# Minibinder variants against translation initiation factor 1

The target was translation initiation factor 1 from Fibrobacter.

Target sequence: MSEPRSTLVFATGVGRIKEEKPKAERPQGDGVVRIQLKRMGGGKMLSVVTGVPLDEDELKELARALKQKCGVGGSVKDFNIEIQGDKRNILKLELEKKGYLVKLSGD

Starting binder: SRKRRELLRLMDELVAVLDKLNAGPSRELERRAEEIKRRMGEILGGSPRHARRIDYYVRAYRKPGVDEEMKQRVRKMAAIFIDNALAAMAAQ

Structure prediction before any mutation:
């Protein structure tokens, strides 16, 4: 069937369940949250959480909770959450407690 | 709780529908899946955030090449989400 039935928004005709377009940039992913370690200059590390299906305000709220659990600084950048240091294991546990599917990558 | 039992029942029905959709297209089953997601969202308070989370699980479950281990993980994570959402609603 070349035409998925959409009775909601005619203009999106081929969309599956996406009545609401992604806000601003692109919160879309494959349903898996990924945490990768990024090496910065000077031996510094950053844990980068990608693929969280939240808008920017929601991501800031999540990032605040994750920073608190990790006891370090961090920020939201380009719909990713960046946490100081190698906190991949703590982040995986906390995100899984919130019901996210999590994979560690780049290890 | 009564909401929890209904949500888990709806999740089981949704999974059954998604398994059939993964095996072949069906306009009727797509409509049924949408109806189930809508009902789950209503039980969880009608929040757009919750609707997006349910869609997130459906997307992961329907990913091409999804295996049984991933299907089980999706179900487990959705159950955790349901419990968290219900607890938050009870606390207001």
């Amino acid at each position: 069937m070349s035409e998925p039935r959409s009775t909601l928004v005619f203009a999106t005709g081929v969309g599956r369940i996406k009545e609401e377009k992604p806000k601003a940039e692109r919160p879309q992913g494959d349903g898996v949250v990924r945490i990768q370690l990024k090496r910065m200059g000077g031996g510094k590390m950053l844990s980068v959480v990608t693929g969280v299906p939240l808008d920017e305000d929601e991501l800031k709220e999540l990032a605040r909770a994750l920073k608190q659990k990790c006891g370090v600084g961090g920020s939201v950048k380009d719909f990713n959450i960046e946490i100081q240091g190698d906190k991949r294991n703590i982040l995986k546990l906390e995100l899984e407690k919130k019901g996210y599917l999590v994979k560690l990558s780049g290890d | 709780s009564r909401k929890r039992r209904e949500l888990l029942r709806l999740m089981d029905e949704l999974v059954a529908v998604l398994d059939k959709l993964n095996a072949g297209p069906s306009r009727e089953l797509e409509r049924r899946a949408e109806e189930i997601k809508r009902r789950m969202g209503e039980i969880l308070g009608g929040s757009p955030r919750h609707a997006r989370r349910i869609d997130y699980y459906v997307r992961a479950y329907r990913k091409p090449g999804v295996d049984e281990e991933m299907k089980q993980r999706v179900r487990k994570m959705a159950a955790i989400f349901i419990d968290n959402a219900l607890a938050a609603m009870a606390a207001q």

All structures and effects on binding were predicted rather than measured, and may be mistaken.

## Trial 1: K37L

Binder K37, on helix 2, had no consistent contact with the target. K37L scored far below the starting design, which remained the parent. The variant could not be placed reliably on the target. Contacts did not explain this, though losing a charge may have affected the binder's own fold.

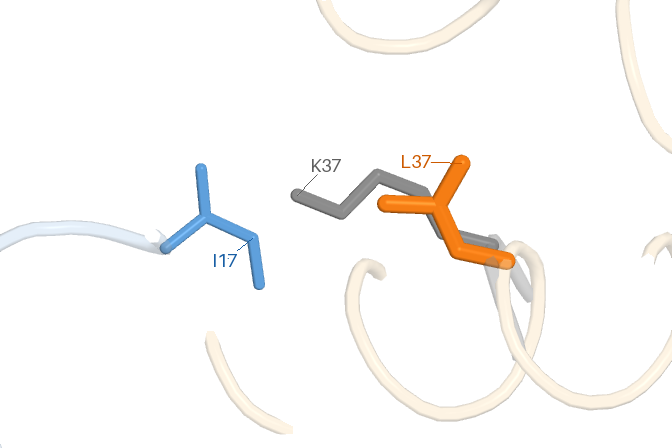
K37L overlaid on the parent's pose near target I17, with the old side chain in gray, the new one in orange and target residues in blue. The close-ups each come from a single predicted structure, whose polar contacts are dashed; the description keeps to bonds found in a majority of the models.

## Trial 2: M77S

On binder helix 4, M77 lay against target G99, Y100 and L101. M77S scored above the parent and replaced it. Serine kept only the L101 contact, while binder R49 gained packing against target L54. The binder may have settled a little differently, but the local contacts gave no clear reason for the gain.

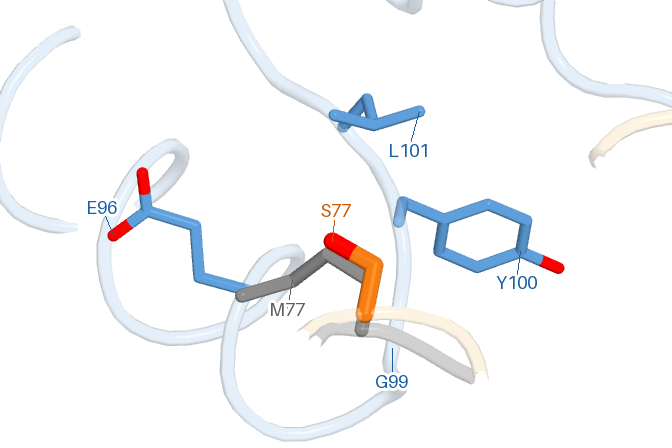
M77S with target E96, G99, Y100 and L101.

## Trial 3: S77D

S77D put a negative charge where the binder's serine touched target L101. The variant came in far below the parent, with no dependable binding pose. A carboxylate is costly to strip of water, and probably suited neither the leucine nor the target's nearby backbone carbonyls.

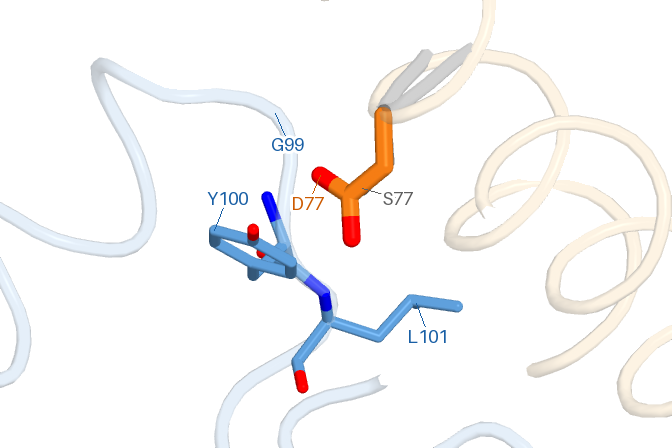
S77D overlaid on the parent's pose, with target G99, Y100 and L101.

## Trial 4: S77F

S77F exchanged the same serine, beside target L101, for an aromatic ring. It scored about level with the parent, so serine stayed. Phenylalanine reached target E96, G99, Y100 and L101 without any net benefit. The site evidently had room for a large residue, so size alone was unlikely to explain serine's advantage over methionine.

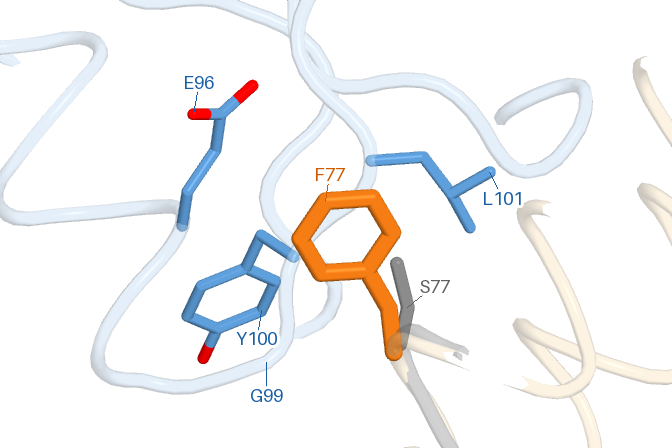
S77F with target E96, G99, Y100 and L101.

## Trial 5: R59P

Binder R59, on helix 3, only grazed the target loop from Q28 to D30 and G31. With R59P, the design fell far below the parent. Proline rested against target D30, and binder R53 and S77 gained hydrogen bonds to the target's G99 backbone. However, binder Y56 lost its packing against target Y100 and its hydrogen bonds to the G31 and L101 backbones. Proline lacks a backbone NH and probably distorted the helix that carried Y56.

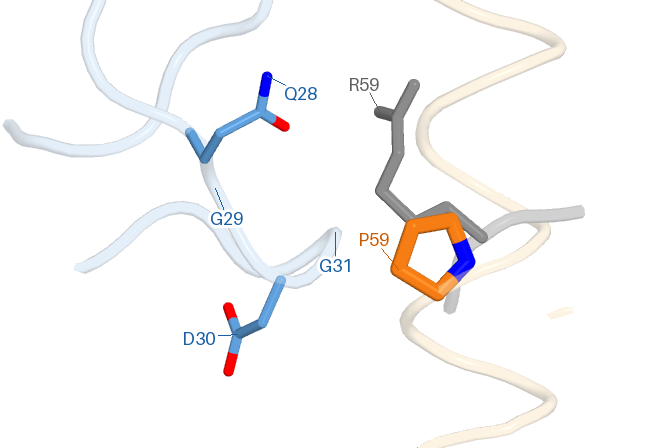
R59P with target Q28, G29, D30 and G31.

## Trial 6: F81M

F81M changed a residue on binder helix 4 that made only glancing contact with target G99. This variant scored below the parent. Methionine touched G99 just as lightly, but contacts moved elsewhere: binder R53 traded a hydrogen bond to target Y100 for one to the G99 backbone, and binder Y56 switched from the backbone of target G31 to that of P27. The phenylalanine may have helped hold the binder's helices in position.

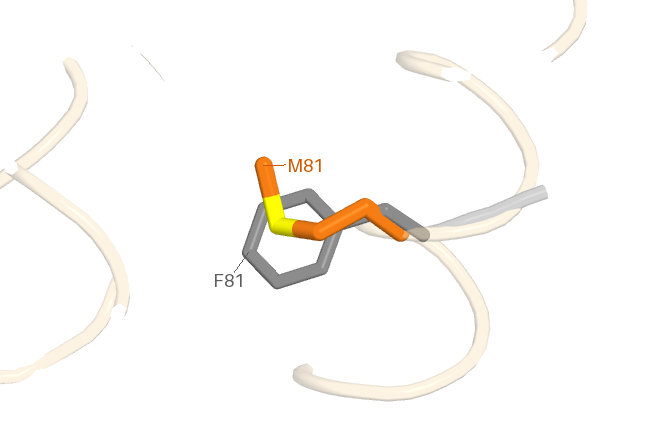
F81M, with no target residue close enough to be drawn.

## Trial 7: Y57H

From helix 3, binder Y57 formed a hydrogen bond to the backbone of target G99. Y57H scored far below the parent. No reliable pose emerged. Histidine can also form hydrogen bonds, but it is shorter and may have been unable to span the gap.

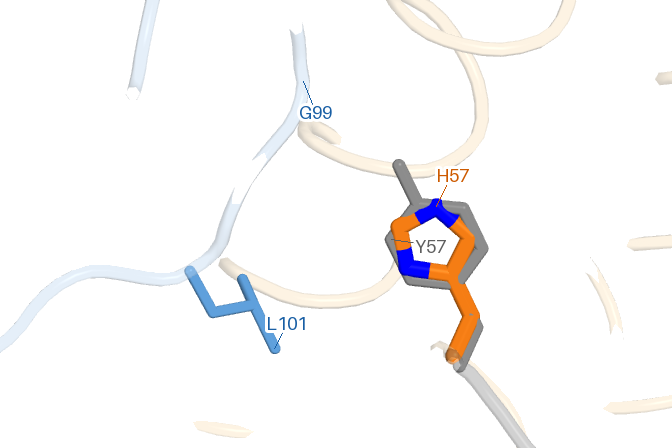
Y57H with target G99 and L101.

## Trial 8: Y57S

Y57S replaced the tyrosine that bonded to target G99 with a much smaller hydroxyl-bearing residue. The result was far below the parent. Serine made no lasting target contact, and binder R49 and V74 lost their packing against target L54 and L101, respectively. New hydrogen bonds from binder A60 and S77 did not compensate. Both substitutions at position 57 suggested that tyrosine's long, rigid ring was needed to deliver its hydroxyl.

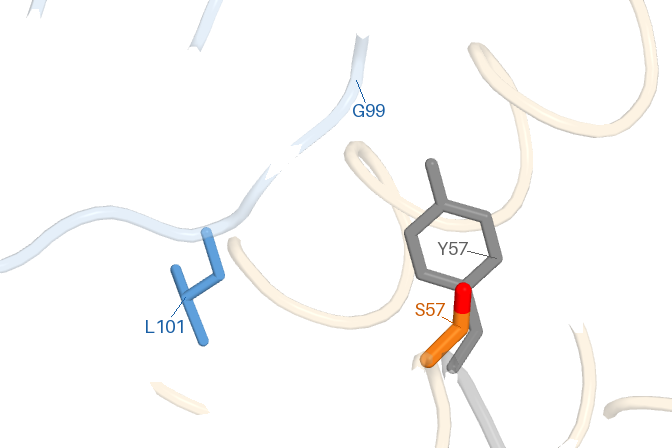
Y57S with target G99 and L101.

## Trial 9: R73Y+S77Q

R73Y+S77Q altered two residues on binder helix 4: R73 had hydrogen-bonded to the backbone of target V102, and S77 had touched target L101. The pair scored above the parent and was carried forward.

Y73 retained the V102 bond, added one to target E96 and lay against E96 and L101. Q77 hydrogen-bonded to the backbones of target E96 and Y100 while packing against G99 and L101. Both residues combine a carbon surface with an uncharged polar tip, which plausibly suited a patch where exposed backbone flanked a leucine. Neither was tried alone, so the credit could not be divided.

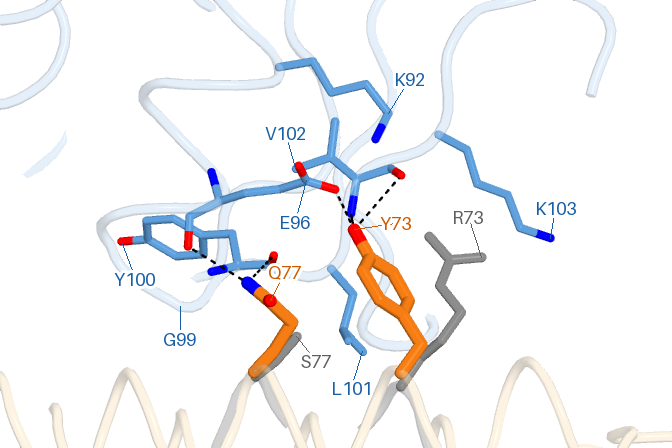
R73Y+S77Q with target residues including E96, G99, Y100, L101 and V102.

## Trial 10: R52V

Binder R52, on helix 3, formed a salt bridge with target E58 but also sat near the like charge of target R26. R52V landed far below the parent, and its placement on the target was uncertain. Valine could not keep the salt bridge and is a poorer helix former, which probably outweighed any relief from repulsion.

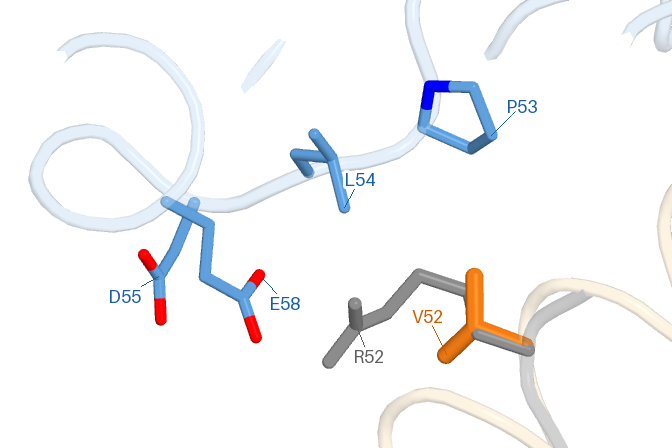
R52V overlaid on the parent's pose, with target P53, L54, D55 and E58.

## Trial 11: Y56F

Y56F removed the hydroxyl from a binder helix 3 residue that rested against target G31 and P53. It scored far below the parent. The binder adopted a different pose, with F56 against target L93, E96 and K97. The wholly nonpolar ring may have favored another patch, although the parent's contacts did not explain so large an effect.

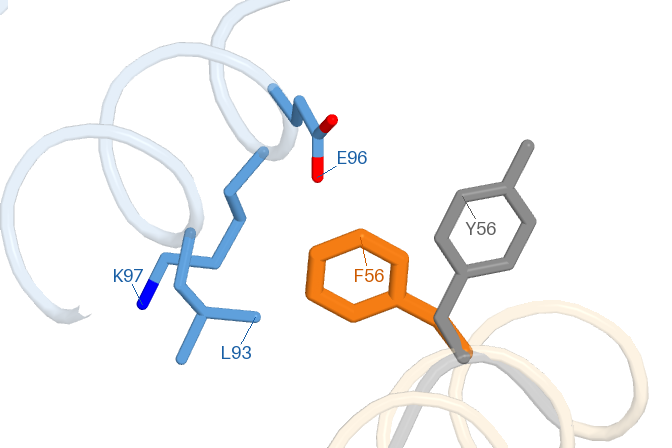
Y56F with target L93, E96 and K97, the parent overlaid on the variant's pose.

## Trial 12: R52E

R52E reversed the charge of the binder arginine that paired with target E58 and lay near target R26. The design scored far below the parent and had no well-defined pose. Glutamate would be expected to repel E58. Together with R52V, this suggested that the acidic partner mattered more here than the basic neighbor.

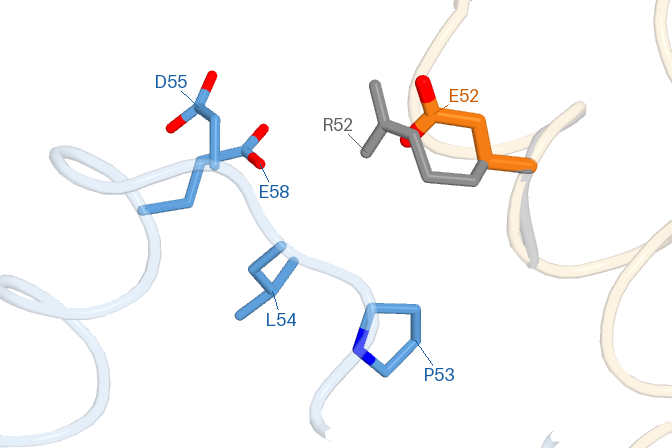
R52E overlaid on the parent's pose, with target P53, L54, D55 and E58.

## Trial 13: R53K+N84S

Binder R53, on helix 3, lay against target Y100 and hydrogen-bonded to it and to the K98 backbone. Binder N84, on helix 4, bonded to the backbone of target K97. R53K+N84S scored far below the parent.

Neither new residue held a steady contact. The pose shifted, and binder R49 and R52 lost their salt bridges to target E58. The shorter side chains may have fallen out of reach of their partners, but the loss could not be assigned to either substitution.

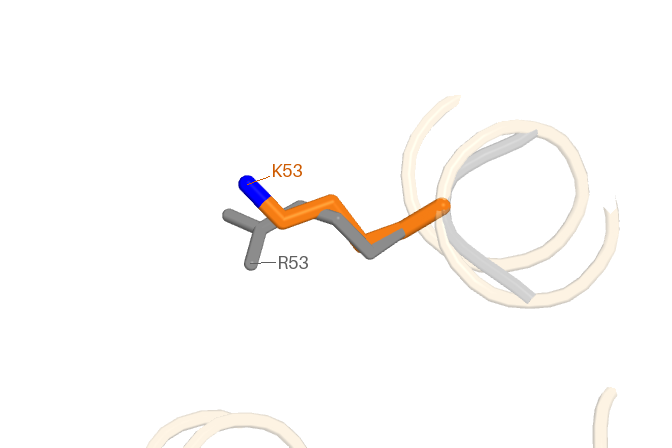
R53K, with the parent overlaid on the variant's pose and no target residue close enough to be drawn.

## Trial 14: Y56A

Y56A cut the binder ring that lay against target G31 and P53 down to a methyl group. Scoring above the parent, this variant took its place. Alanine still touched P53, and binder A60 gained a backbone-to-backbone hydrogen bond with target D30. Meanwhile binder R49 lost its salt bridge to target E58, and binder R59 its packing against D30. Removing the ring, which Y56F had kept, may have let helix 3 sit closer to the target loop.

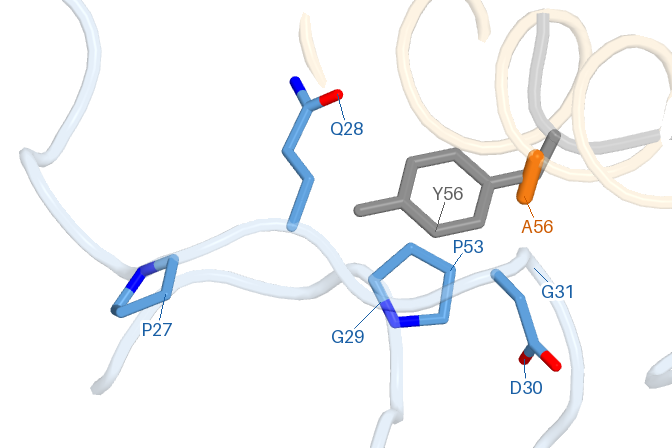
Y56A with target P27, Q28, G29, D30, G31 and P53.

## Trial 15: R53Q

R53Q neutralized the binder arginine that engaged target Y100 and the K98 backbone. Variant and parent scored about the same, and arginine was retained. Glutamine kept the packing against Y100 but neither hydrogen bond, and binder A56 lost contact with target P53. Arginine's charge and hydrogen bonds therefore seemed dispensable in this parent.

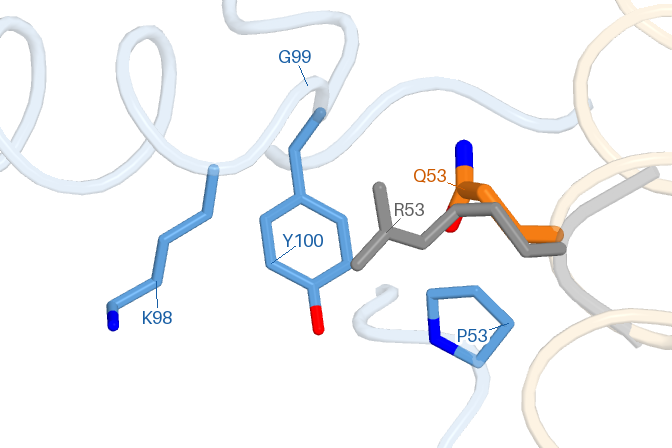
R53Q with target P53, K98, G99 and Y100.

## Trial 16: A56G

A56G removed the methyl group through which binder position 56 touched target P53. The variant dropped far below the parent, and no trustworthy pose was found. Glycine offers no side chain and destabilizes helices. Since the P53 contact had disappeared at little cost with R53Q, a loosened helix 3 was perhaps the larger problem.

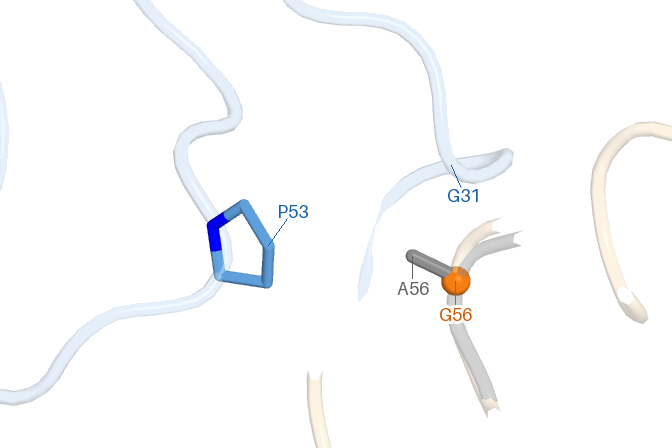
A56G overlaid on the parent's pose, with target G31 and P53.

## Trial 17: R49K+M70Y

Binder R49, on helix 3, leaned against target L54 and E58, while binder M70, on helix 4, just brushed target V32 and L101. R49K+M70Y scored far below the parent. The complex could not be modelled with confidence. Lysine may have packed less well, or tyrosine may have crowded the interface, but no variant separated the two.

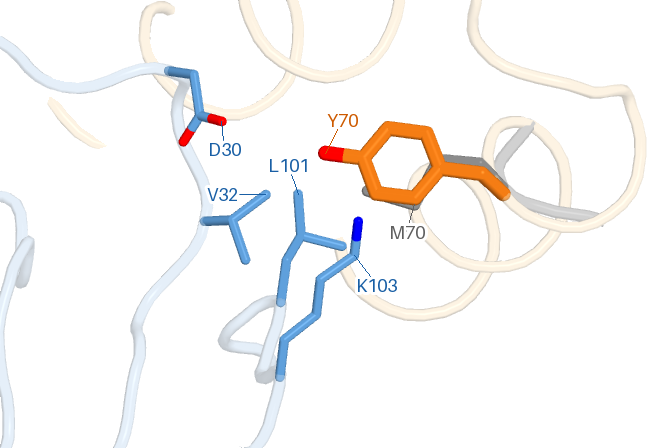
M70Y overlaid on the parent's pose, with target D30, V32, L101 and K103.

## Trial 18: R59T

In this parent, binder R59 lay against target Q28 and hydrogen-bonded to the G29 backbone. R59T scored on a par with the parent and was not kept. Threonine touched target D30 instead, while binder A60 lost its hydrogen bond to D30 and binder K63 its packing there. This tolerance suggested that R59P had suffered more from adding proline than from losing arginine.

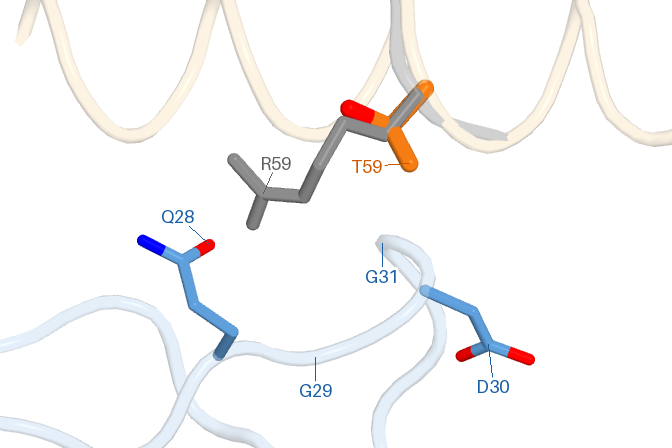
R59T with target Q28, G29, D30 and G31.

## The best design

The best design came from trial 14 and carried Y56A+R73Y+M77Q relative to the start. It scored far above the starting design, and its interface was predicted with confidence.

Final binder: SRKRRELLRLMDELVAVLDKLNAGPSRELERRAEEIKRRMGEILGGSPRHARRIDAYVRAYRKPGVDEEMKQYVRKQAAIFIDNALAAMAAQ

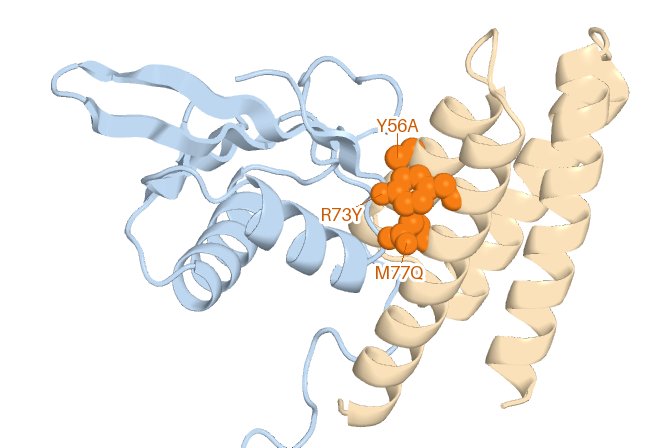
The whole final complex, with the target in pale blue, the binder in pale orange and side chains that differ from the start as orange spheres.

## What this target wants from a binder

The predictions favored an interface carried mainly by binder helices 3 and 4. On helix 4, they favored uncharged side chains that could both pack around target L101 and hydrogen-bond to the exposed backbone between E96 and V102. Binder Y73 and Q77 did this as a pair, alongside nonpolar contacts from V74 and I80 and a hydrogen bond from N84. Position 77 accepted neutral residues of very different sizes, but not aspartate.

On helix 3, the predictions favored arginine at 52 opposite target E58, and tyrosine at 57 reaching the target's G99 backbone. Position 56 did best with small, helix-forming alanine beside target P53; tyrosine was workable, whereas phenylalanine and glycine were strongly disfavored. Positions 53 and 59 had some latitude, accepting glutamine and threonine, respectively.

The predictions argued against proline or glycine within helix 3, removing or reversing the charge at 52, and shortening 57. They also disfavored R53K+N84S and R49K+M70Y as pairs. Finally, they favored keeping binder K37 and F81, so having little target contact did not make a position safe to change.